User: The target is a putative bacteriophage protein from Burkholderiales.

Target sequence: MSELVEISGQQYRIGRLDAKRQFHVARRLAPLLAGLGGALKGEAKGFAEMVSPIAEALAKMSDEDTDYVLDTCLLVVQRQSGQGWQSVMVKNGGLLFQDIDLPAMLQLTVAVIQQNLGSFFPAGPSPASTAAA

Starting binder: SNEEKLNKEVIKLMREVLELIKKKFGKEAYDEVKEEFEKFLDKGNYTKLGILAYITRQLVNLA

All structures and outcomes here are computed predictions, judged at the interface, rather than measurements.

True or false: changing the binder's leucine 52 to tyrosine and tyrosine 54 to isoleucine would boost affinity.

Reply: False; predicted affinity goes down. Tyr52 keeps leucine's contacts with the target's Ile54, Ala55 and Leu58 and hydrogen-bonds to the Val51 backbone, while the binder's Ile54 still meets target Pro103 and Leu106. However, binder Lys5 loses its hydrogen bond to target Gln98, so the bulkier ring may shift the fit.

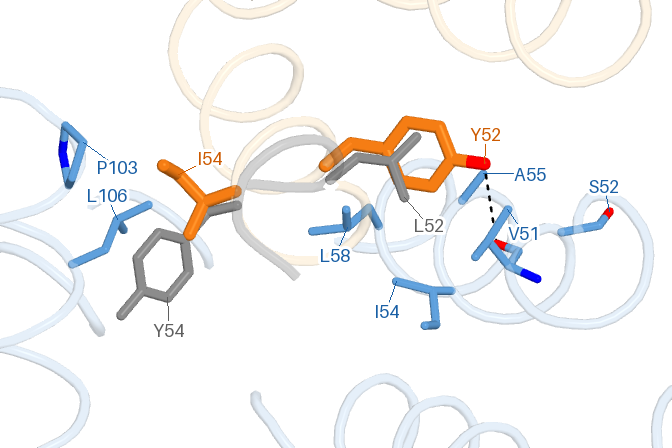
Leucine 52 to tyrosine and tyrosine 54 to isoleucine near target Val51, Leu58 and Pro103, with old side chains gray, new ones orange and target residues blue. Each close-up shows one of several predicted models, with close polar atoms joined by dashes; some don't hold up in repeat predictions, and the text doesn't count them.

User: True or false: glutamate 36 to aspartate with leucine 52 to histidine weakens binding.

Reply: True, it is predicted to be much weaker, and the mutant has no reliable docked position. Shortening Glu36 may break its hydrogen bond to target Ser52, and histidine brings polarity to the greasy patch under binder Leu52.

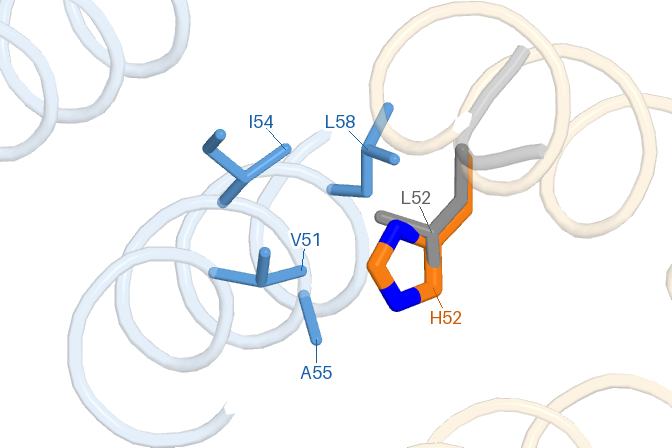
Leucine 52 to histidine beside target Ile54, Ala55 and Leu58.

User: Which direction does binding move with glutamate 9 to tyrosine, leucine 52 to phenylalanine, arginine 57 to serine and leucine 59 to phenylalanine?

Reply: Sharply downward, in the prediction. Phe59 spreads beyond target Phe47 to neighbors including Leu36 and Met50, Phe52 adds Val51, Tyr9 trades Asp101 for Pro103, and Ser57 makes no lasting contact. Yet binder Lys48 loses its salt bridge to target Asp63, and Lys5 its hydrogen bond. The rings may gain contact at the expense of overall fit.

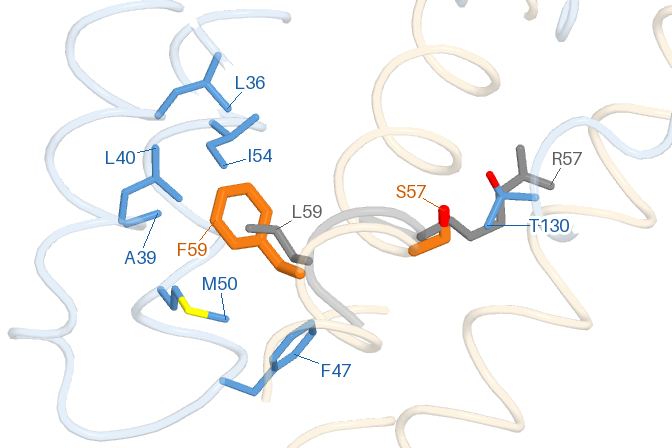
Leucine 59 to phenylalanine and arginine 57 to serine, with target Leu36, Phe47 and Met50.

User: Do glutamate 9 to leucine, isoleucine 21 to methionine and lysine 48 to phenylalanine hurt binding?

Reply: Yes, predicted binding suffers badly, and the placement is uncertain. The parent's Lys48 pairs with target Asp63 and hydrogen-bonds to the Leu58 and Met61 backbones, which phenylalanine cannot do. The other replacements, facing target Asp101 and Phe47, may contribute.

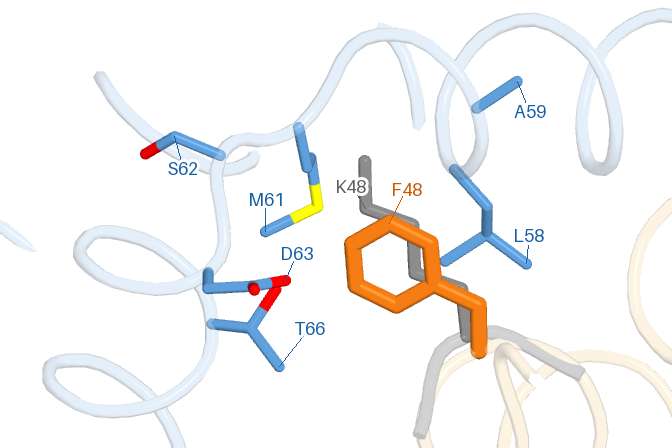
Lysine 48 to phenylalanine near target Leu58, Met61 and Asp63.

User: Choose one label for valine 10 to isoleucine, phenylalanine 25 to leucine, lysine 48 to isoleucine and isoleucine 51 to leucine: beneficial, detrimental or neutral.

Reply: Strongly detrimental by prediction, with no dependable complex. The replacements at 10, 25 and 51 stay hydrophobic, though they reshape contacts with target Leu102, Phe47, Leu58 and Leu106. Losing the polar tip of binder Lys48 is again a plausible cause.

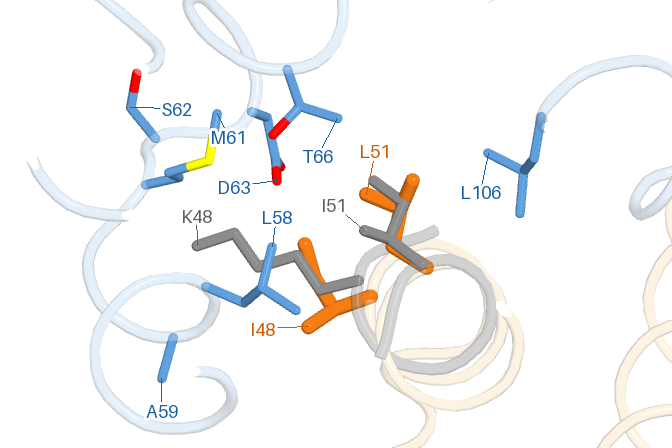
Lysine 48 to isoleucine and isoleucine 51 to leucine, with target Leu58, Asp63 and Leu106.

User: Do valine 33 to leucine and phenylalanine 40 to arginine make the binder stickier?

Reply: No, it is modelled as far less sticky, without a settled arrangement. Binder Phe40 covers target Ala55, Leu58 and Ala59, a nonpolar surface that probably suits a charge poorly. Leucine could also crowd the spot Val33 fills against target Phe47 and Ala48.

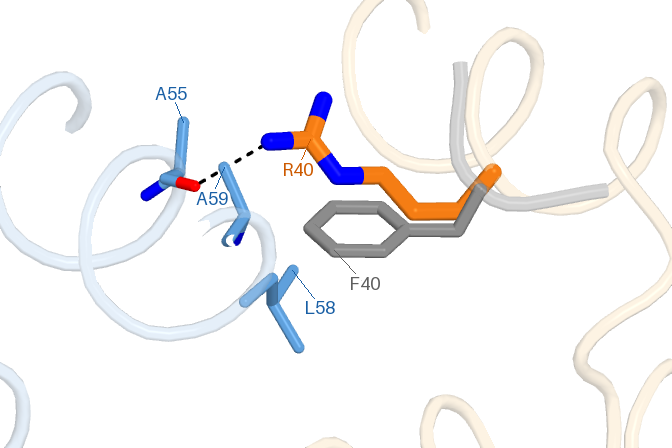
Phenylalanine 40 to arginine beside target Ala55, Leu58 and Ala59.

User: True or false: isoleucine 21 to valine, glutamate 35 to lysine and tyrosine 54 to phenylalanine would boost affinity.

Reply: False; predicted affinity stays about level, so the parent stays. Val21 still reaches target Phe47, and binder position 35 remains off the interface. Phe54 keeps target Pro103 and Leu106 and adds Gln107, suggesting that tyrosine's hydroxyl is dispensable.

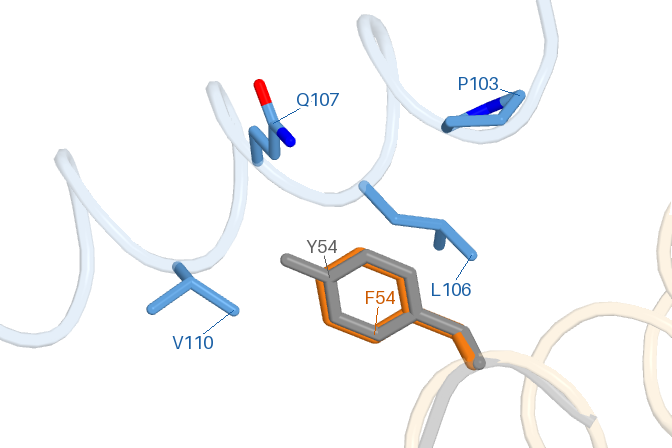
Tyrosine 54 to phenylalanine near target Pro103, Leu106 and Gln107.

User: True or false: glutamate 36 to isoleucine with alanine 63 to glutamine weakens binding.

Reply: False, predicted binding strengthens, and this mutant becomes the parent. Ile36 gives up the hydrogen bond to target Ser52 but still rests against it, so that bond appears unnecessary. Gln63 reaches target Phe47 and Met50, where alanine made no lasting contact. Either replacement could account for the gain.

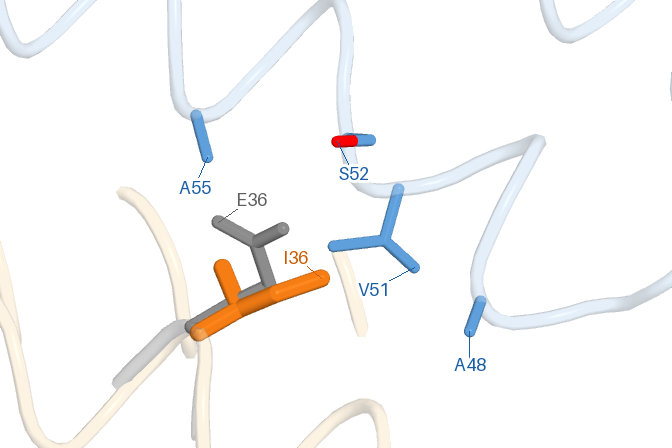
Glutamate 36 to isoleucine near target Val51, Ser52 and Ala55.

User: Which way does binding move with glutamate 32 to glutamine, isoleucine 36 to glycine, phenylalanine 40 to leucine and glutamine 63 to asparagine?

Reply: Steeply downward, as computed. Gln32 keeps target Ala48, but Gly36 loses Ser52, Leu40 retains only Ala59, and Asn63 only Met50. The smaller side chains seem to leave hydrophobic surface uncovered, and glycine may also loosen the binder's second helix.

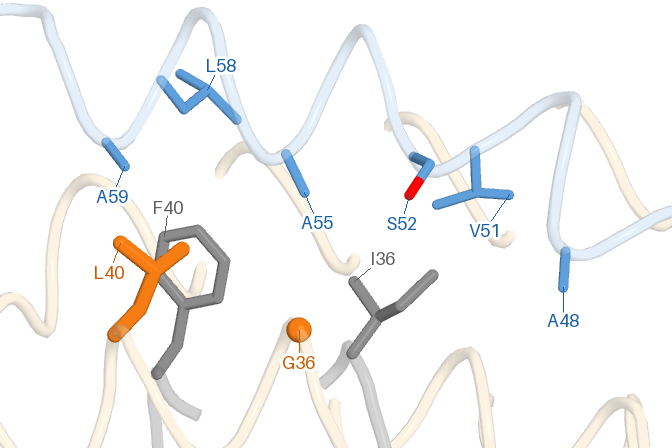
Phenylalanine 40 to leucine and isoleucine 36 to glycine, with target Ser52, Ala55, Leu58 and Ala59.

User: Do phenylalanine 25 to glutamine, glutamate 28 to lysine and aspartate 42 to lysine hurt binding?

Reply: No, predicted binding is essentially unchanged, and the parent is kept. Gln25 still lies against target Phe47, so a ring seems optional there. Both charge reversals sit at binder positions that do not engage the target.

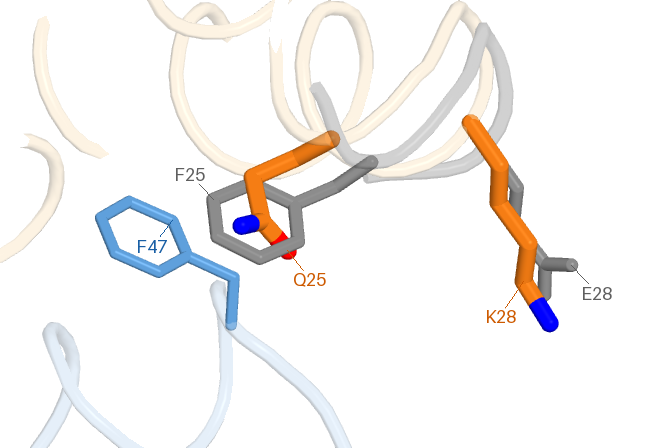
Phenylalanine 25 to glutamine and glutamate 28 to lysine, with target Phe47.

User: Beneficial, detrimental or neutral: leucine 52 to serine, isoleucine 55 to glutamine and leucine 59 to methionine?

Reply: Severely detrimental in the model, which cannot place the binder convincingly. These positions on the binder's third helix cover the target's Leu32, Phe47, Met50, Ile54 and Leu58. Making 52 and 55 polar probably undermines that hydrophobic core.

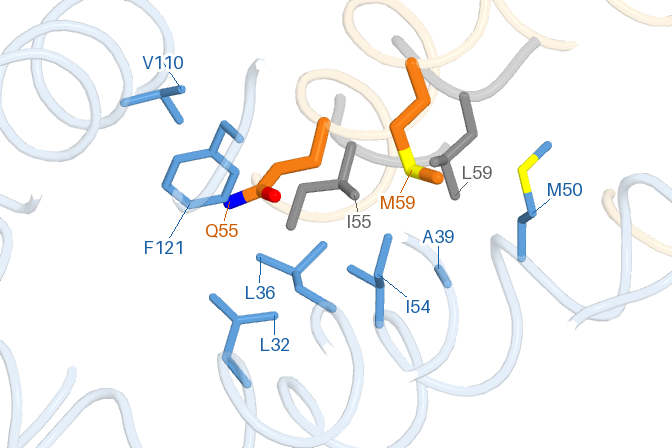
Leucine 59 to methionine and isoleucine 55 to glutamine near target Leu32, Met50 and Ile54.

User: Do lysine 5 to arginine, threonine 47 to leucine and asparagine 61 to leucine make it stickier?

Reply: Yes, it is predicted to be stickier, and this is the new parent. Arg5 keeps the hydrogen bond to the target's Gln98 backbone and also bonds to its side chain. Leu47 settles against target Thr66 and Leu70, which threonine only grazed, while Leu61 stays off the interface. Added polar and hydrophobic contact may both help.

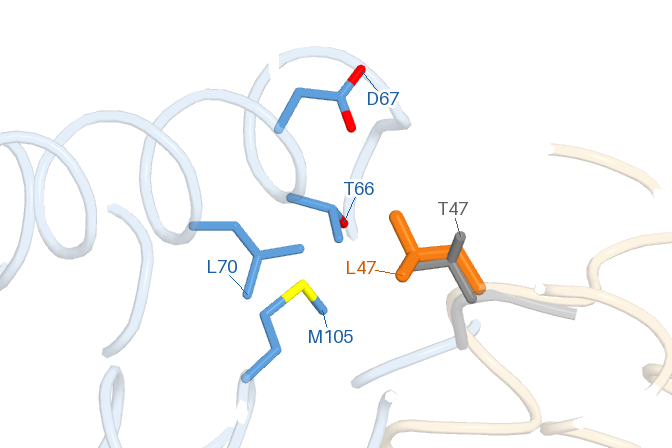
Threonine 47 to leucine beside target Thr66 and Leu70.

User: True or false: isoleucine 55 to leucine with leucine 59 to tryptophan would boost affinity.

Reply: False; predicted affinity drops a long way. Leu55 keeps target Leu32 but loses Ile54. Trp59 meets Phe47 and Met50 as leucine did, but binder Thr56 and Val60 come away from target Phe47. Despite new contacts from the second helix, the large ring may wedge the third helix outward.

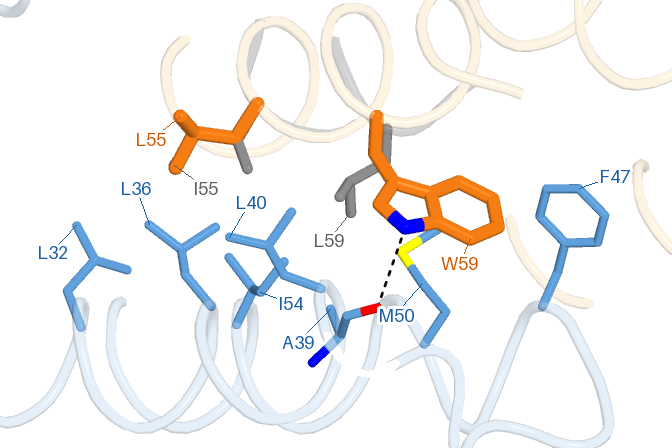
Leucine 59 to tryptophan and isoleucine 55 to leucine, with target Leu32, Phe47, Met50 and Ile54.

User: True or false: leucine 6 to tryptophan with phenylalanine 25 to tryptophan weakens binding.

Reply: True, it is predicted to be weaker. Leu6 only brushed target Leu102, whereas Trp6 meets Asp101, Leu102 and Met105. Trp25 keeps target Phe47, but binder Val33 loses it. Crowding there is possible, though the contacts do not clearly explain the decline.

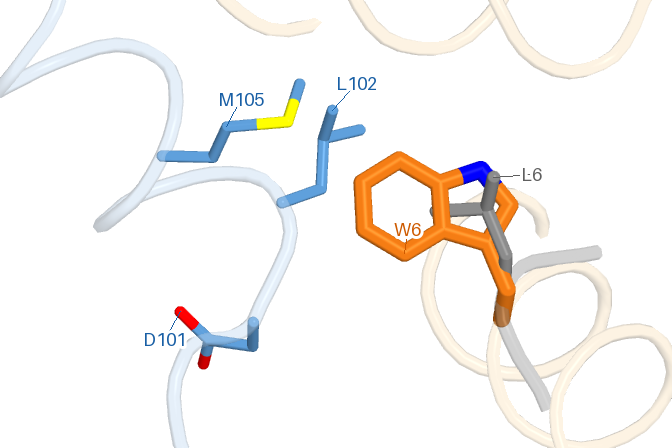
Leucine 6 to tryptophan near target Asp101, Leu102 and Met105.

User: Where does binding go with glutamate 9 to tyrosine, isoleucine 21 to alanine, phenylalanine 40 to tryptophan and lysine 48 to asparagine?

Reply: Far downward by prediction, with no trustworthy binding geometry. Asn48 is uncharged and perhaps too short to reach target Asp63, Trp40 may be too large over Ala55, and Ala21 offers Phe47 little. Tyr9 might also lose glutamate's hydrogen bond to the target's Leu102 backbone.

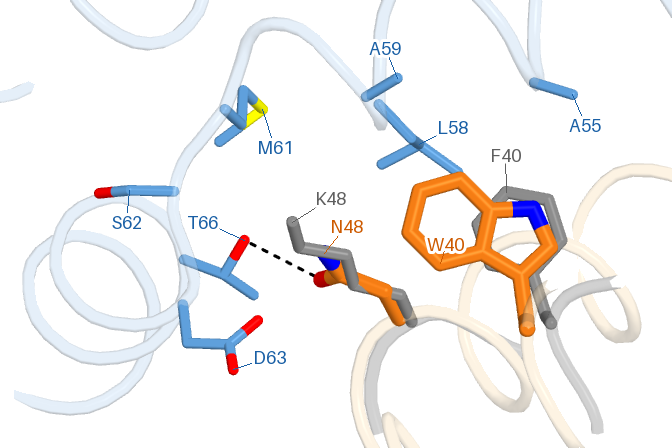
Lysine 48 to asparagine and phenylalanine 40 to tryptophan, with target Ala55, Leu58 and Asp63.

User: Do glutamate 9 to glutamine and lysine 48 to tyrosine hurt binding?

Reply: No, predicted binding barely shifts, and the parent remains. Gln9 preserves glutamate's contacts. Tyr48 replaces lysine's interactions with hydrogen bonds to target Asp63, Thr66 and the Ser62 backbone, though binder Leu47 loses its contacts. Position 48 therefore seems to need a long hydrogen-bond donor more than a charge.

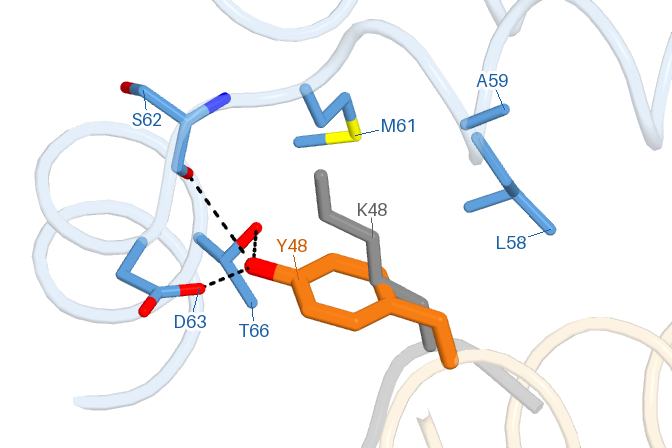
Lysine 48 to tyrosine near target Ser62, Asp63 and Thr66.

User: Choose a label for leucine 6 to valine, glutamate 32 to aspartate, isoleucine 51 to valine and leucine 52 to glutamate.

Reply: Heavily detrimental, as predicted, and the docking is doubtful. Glu52 would bury a charge against the target's Ile54, Ala55 and Leu58, the likeliest problem. The other replacements shorten side chains facing target Leu102, Ala48, Leu58 and Leu106.

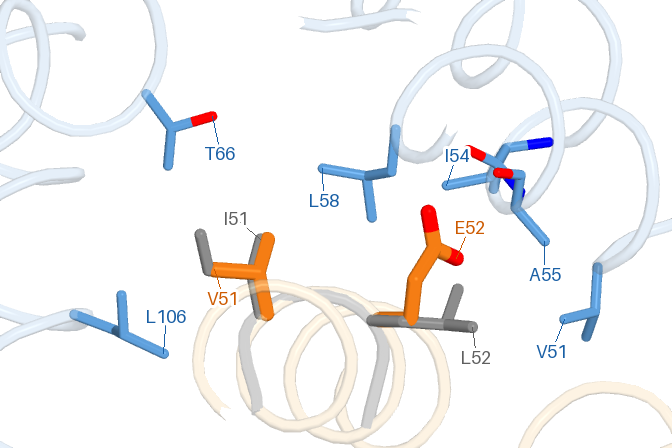
Leucine 52 to glutamate and isoleucine 51 to valine, overlaid on the parent's pose, with target Ile54, Leu58 and Leu106.

User: Do valine 10 to alanine, asparagine 45 to methionine, glutamine 58 to methionine and valine 60 to alanine make it stickier?

Reply: Yes, stickier in the prediction, so this mutant becomes the parent. Met58 reaches target Leu36, giving a previously idle position a hydrophobic partner. Ala60 keeps target Phe47, while Ala10 and Met45 only skim the surface. The binder's Asn2 and Arg5 gain hydrogen bonds to the target's Leu95 and Ile100 backbones, and Leu13 meets Pro103. The first helix may sit more snugly, but no single replacement can be credited.

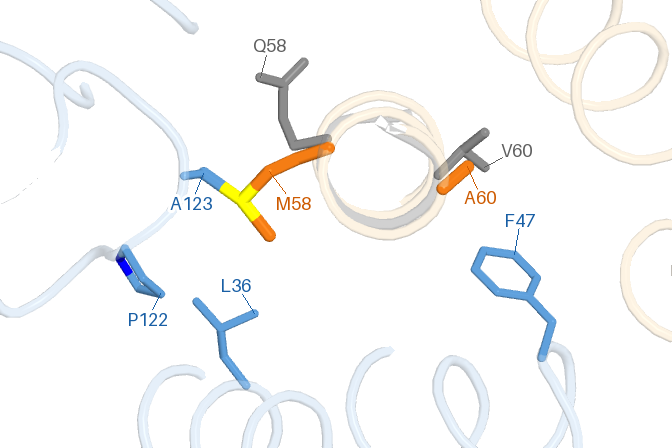
Glutamine 58 to methionine and valine 60 to alanine, with target Leu36 and Phe47.

User: True or false: asparagine 2 to glutamine with glutamate 32 to alanine would boost affinity.

Reply: False; computed affinity stays about the same, and the parent is retained. Gln2 keeps the bond to the target's Leu95 backbone, loses the one to Gln98, and adds contact with Gly94. Ala32 hardly reaches target Ala48, suggesting that contact matters little.

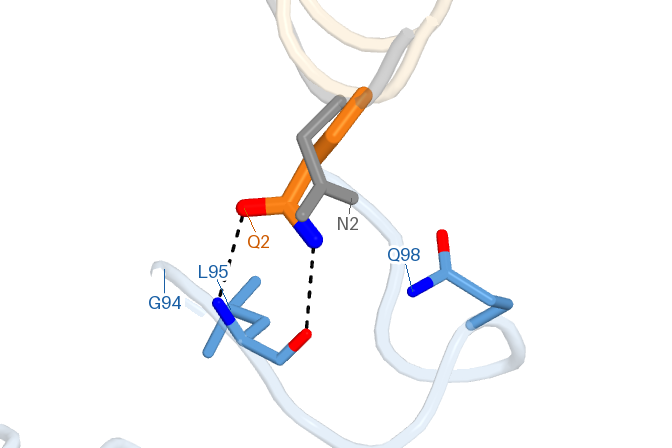
Asparagine 2 to glutamine near target Gly94, Leu95 and Gln98.

User: Which design is best overall, and what does this target want?

Reply: The best is the parent that gained Met58, with a confidently modelled interface and far better predicted binding than the start.

Its sequence: SNEERLNKEAIKLMREVLELIKKKFGKEAYDEVKEIFEKFLDKGMYLKLGILAYITRMLALLQ

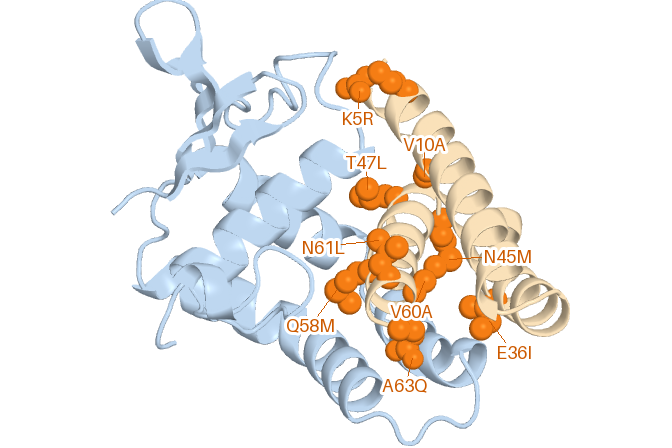
The final complex, with the target pale blue, the binder pale orange and side chains changed from the start as orange spheres.

The predictions favor a closely fitted hydrophobic core: binder Phe40, Ile51, Leu52, Ile55 and Leu59 against the target surface spanning Leu32, Phe47, Ile54 and Leu58, with an aromatic ring at binder 54 over target Pro103 and Leu106. They favor extending that core with binder Ile36, Leu47, Met58 and Gln63, although each arrived alongside other replacements.

At the rim, they favor hydrogen bonding: lysine or tyrosine at binder 48 toward target Asp63, and binder Asn2, Arg5 and Glu9 along the target stretch from Leu95 to Leu102.

They disfavor polar or charged replacements in the core, large rings at binder 52 or 59, shrinking 36 and 40 together, and short or purely nonpolar side chains at 48. Extra contacts seem to help only when the surrounding fit survives.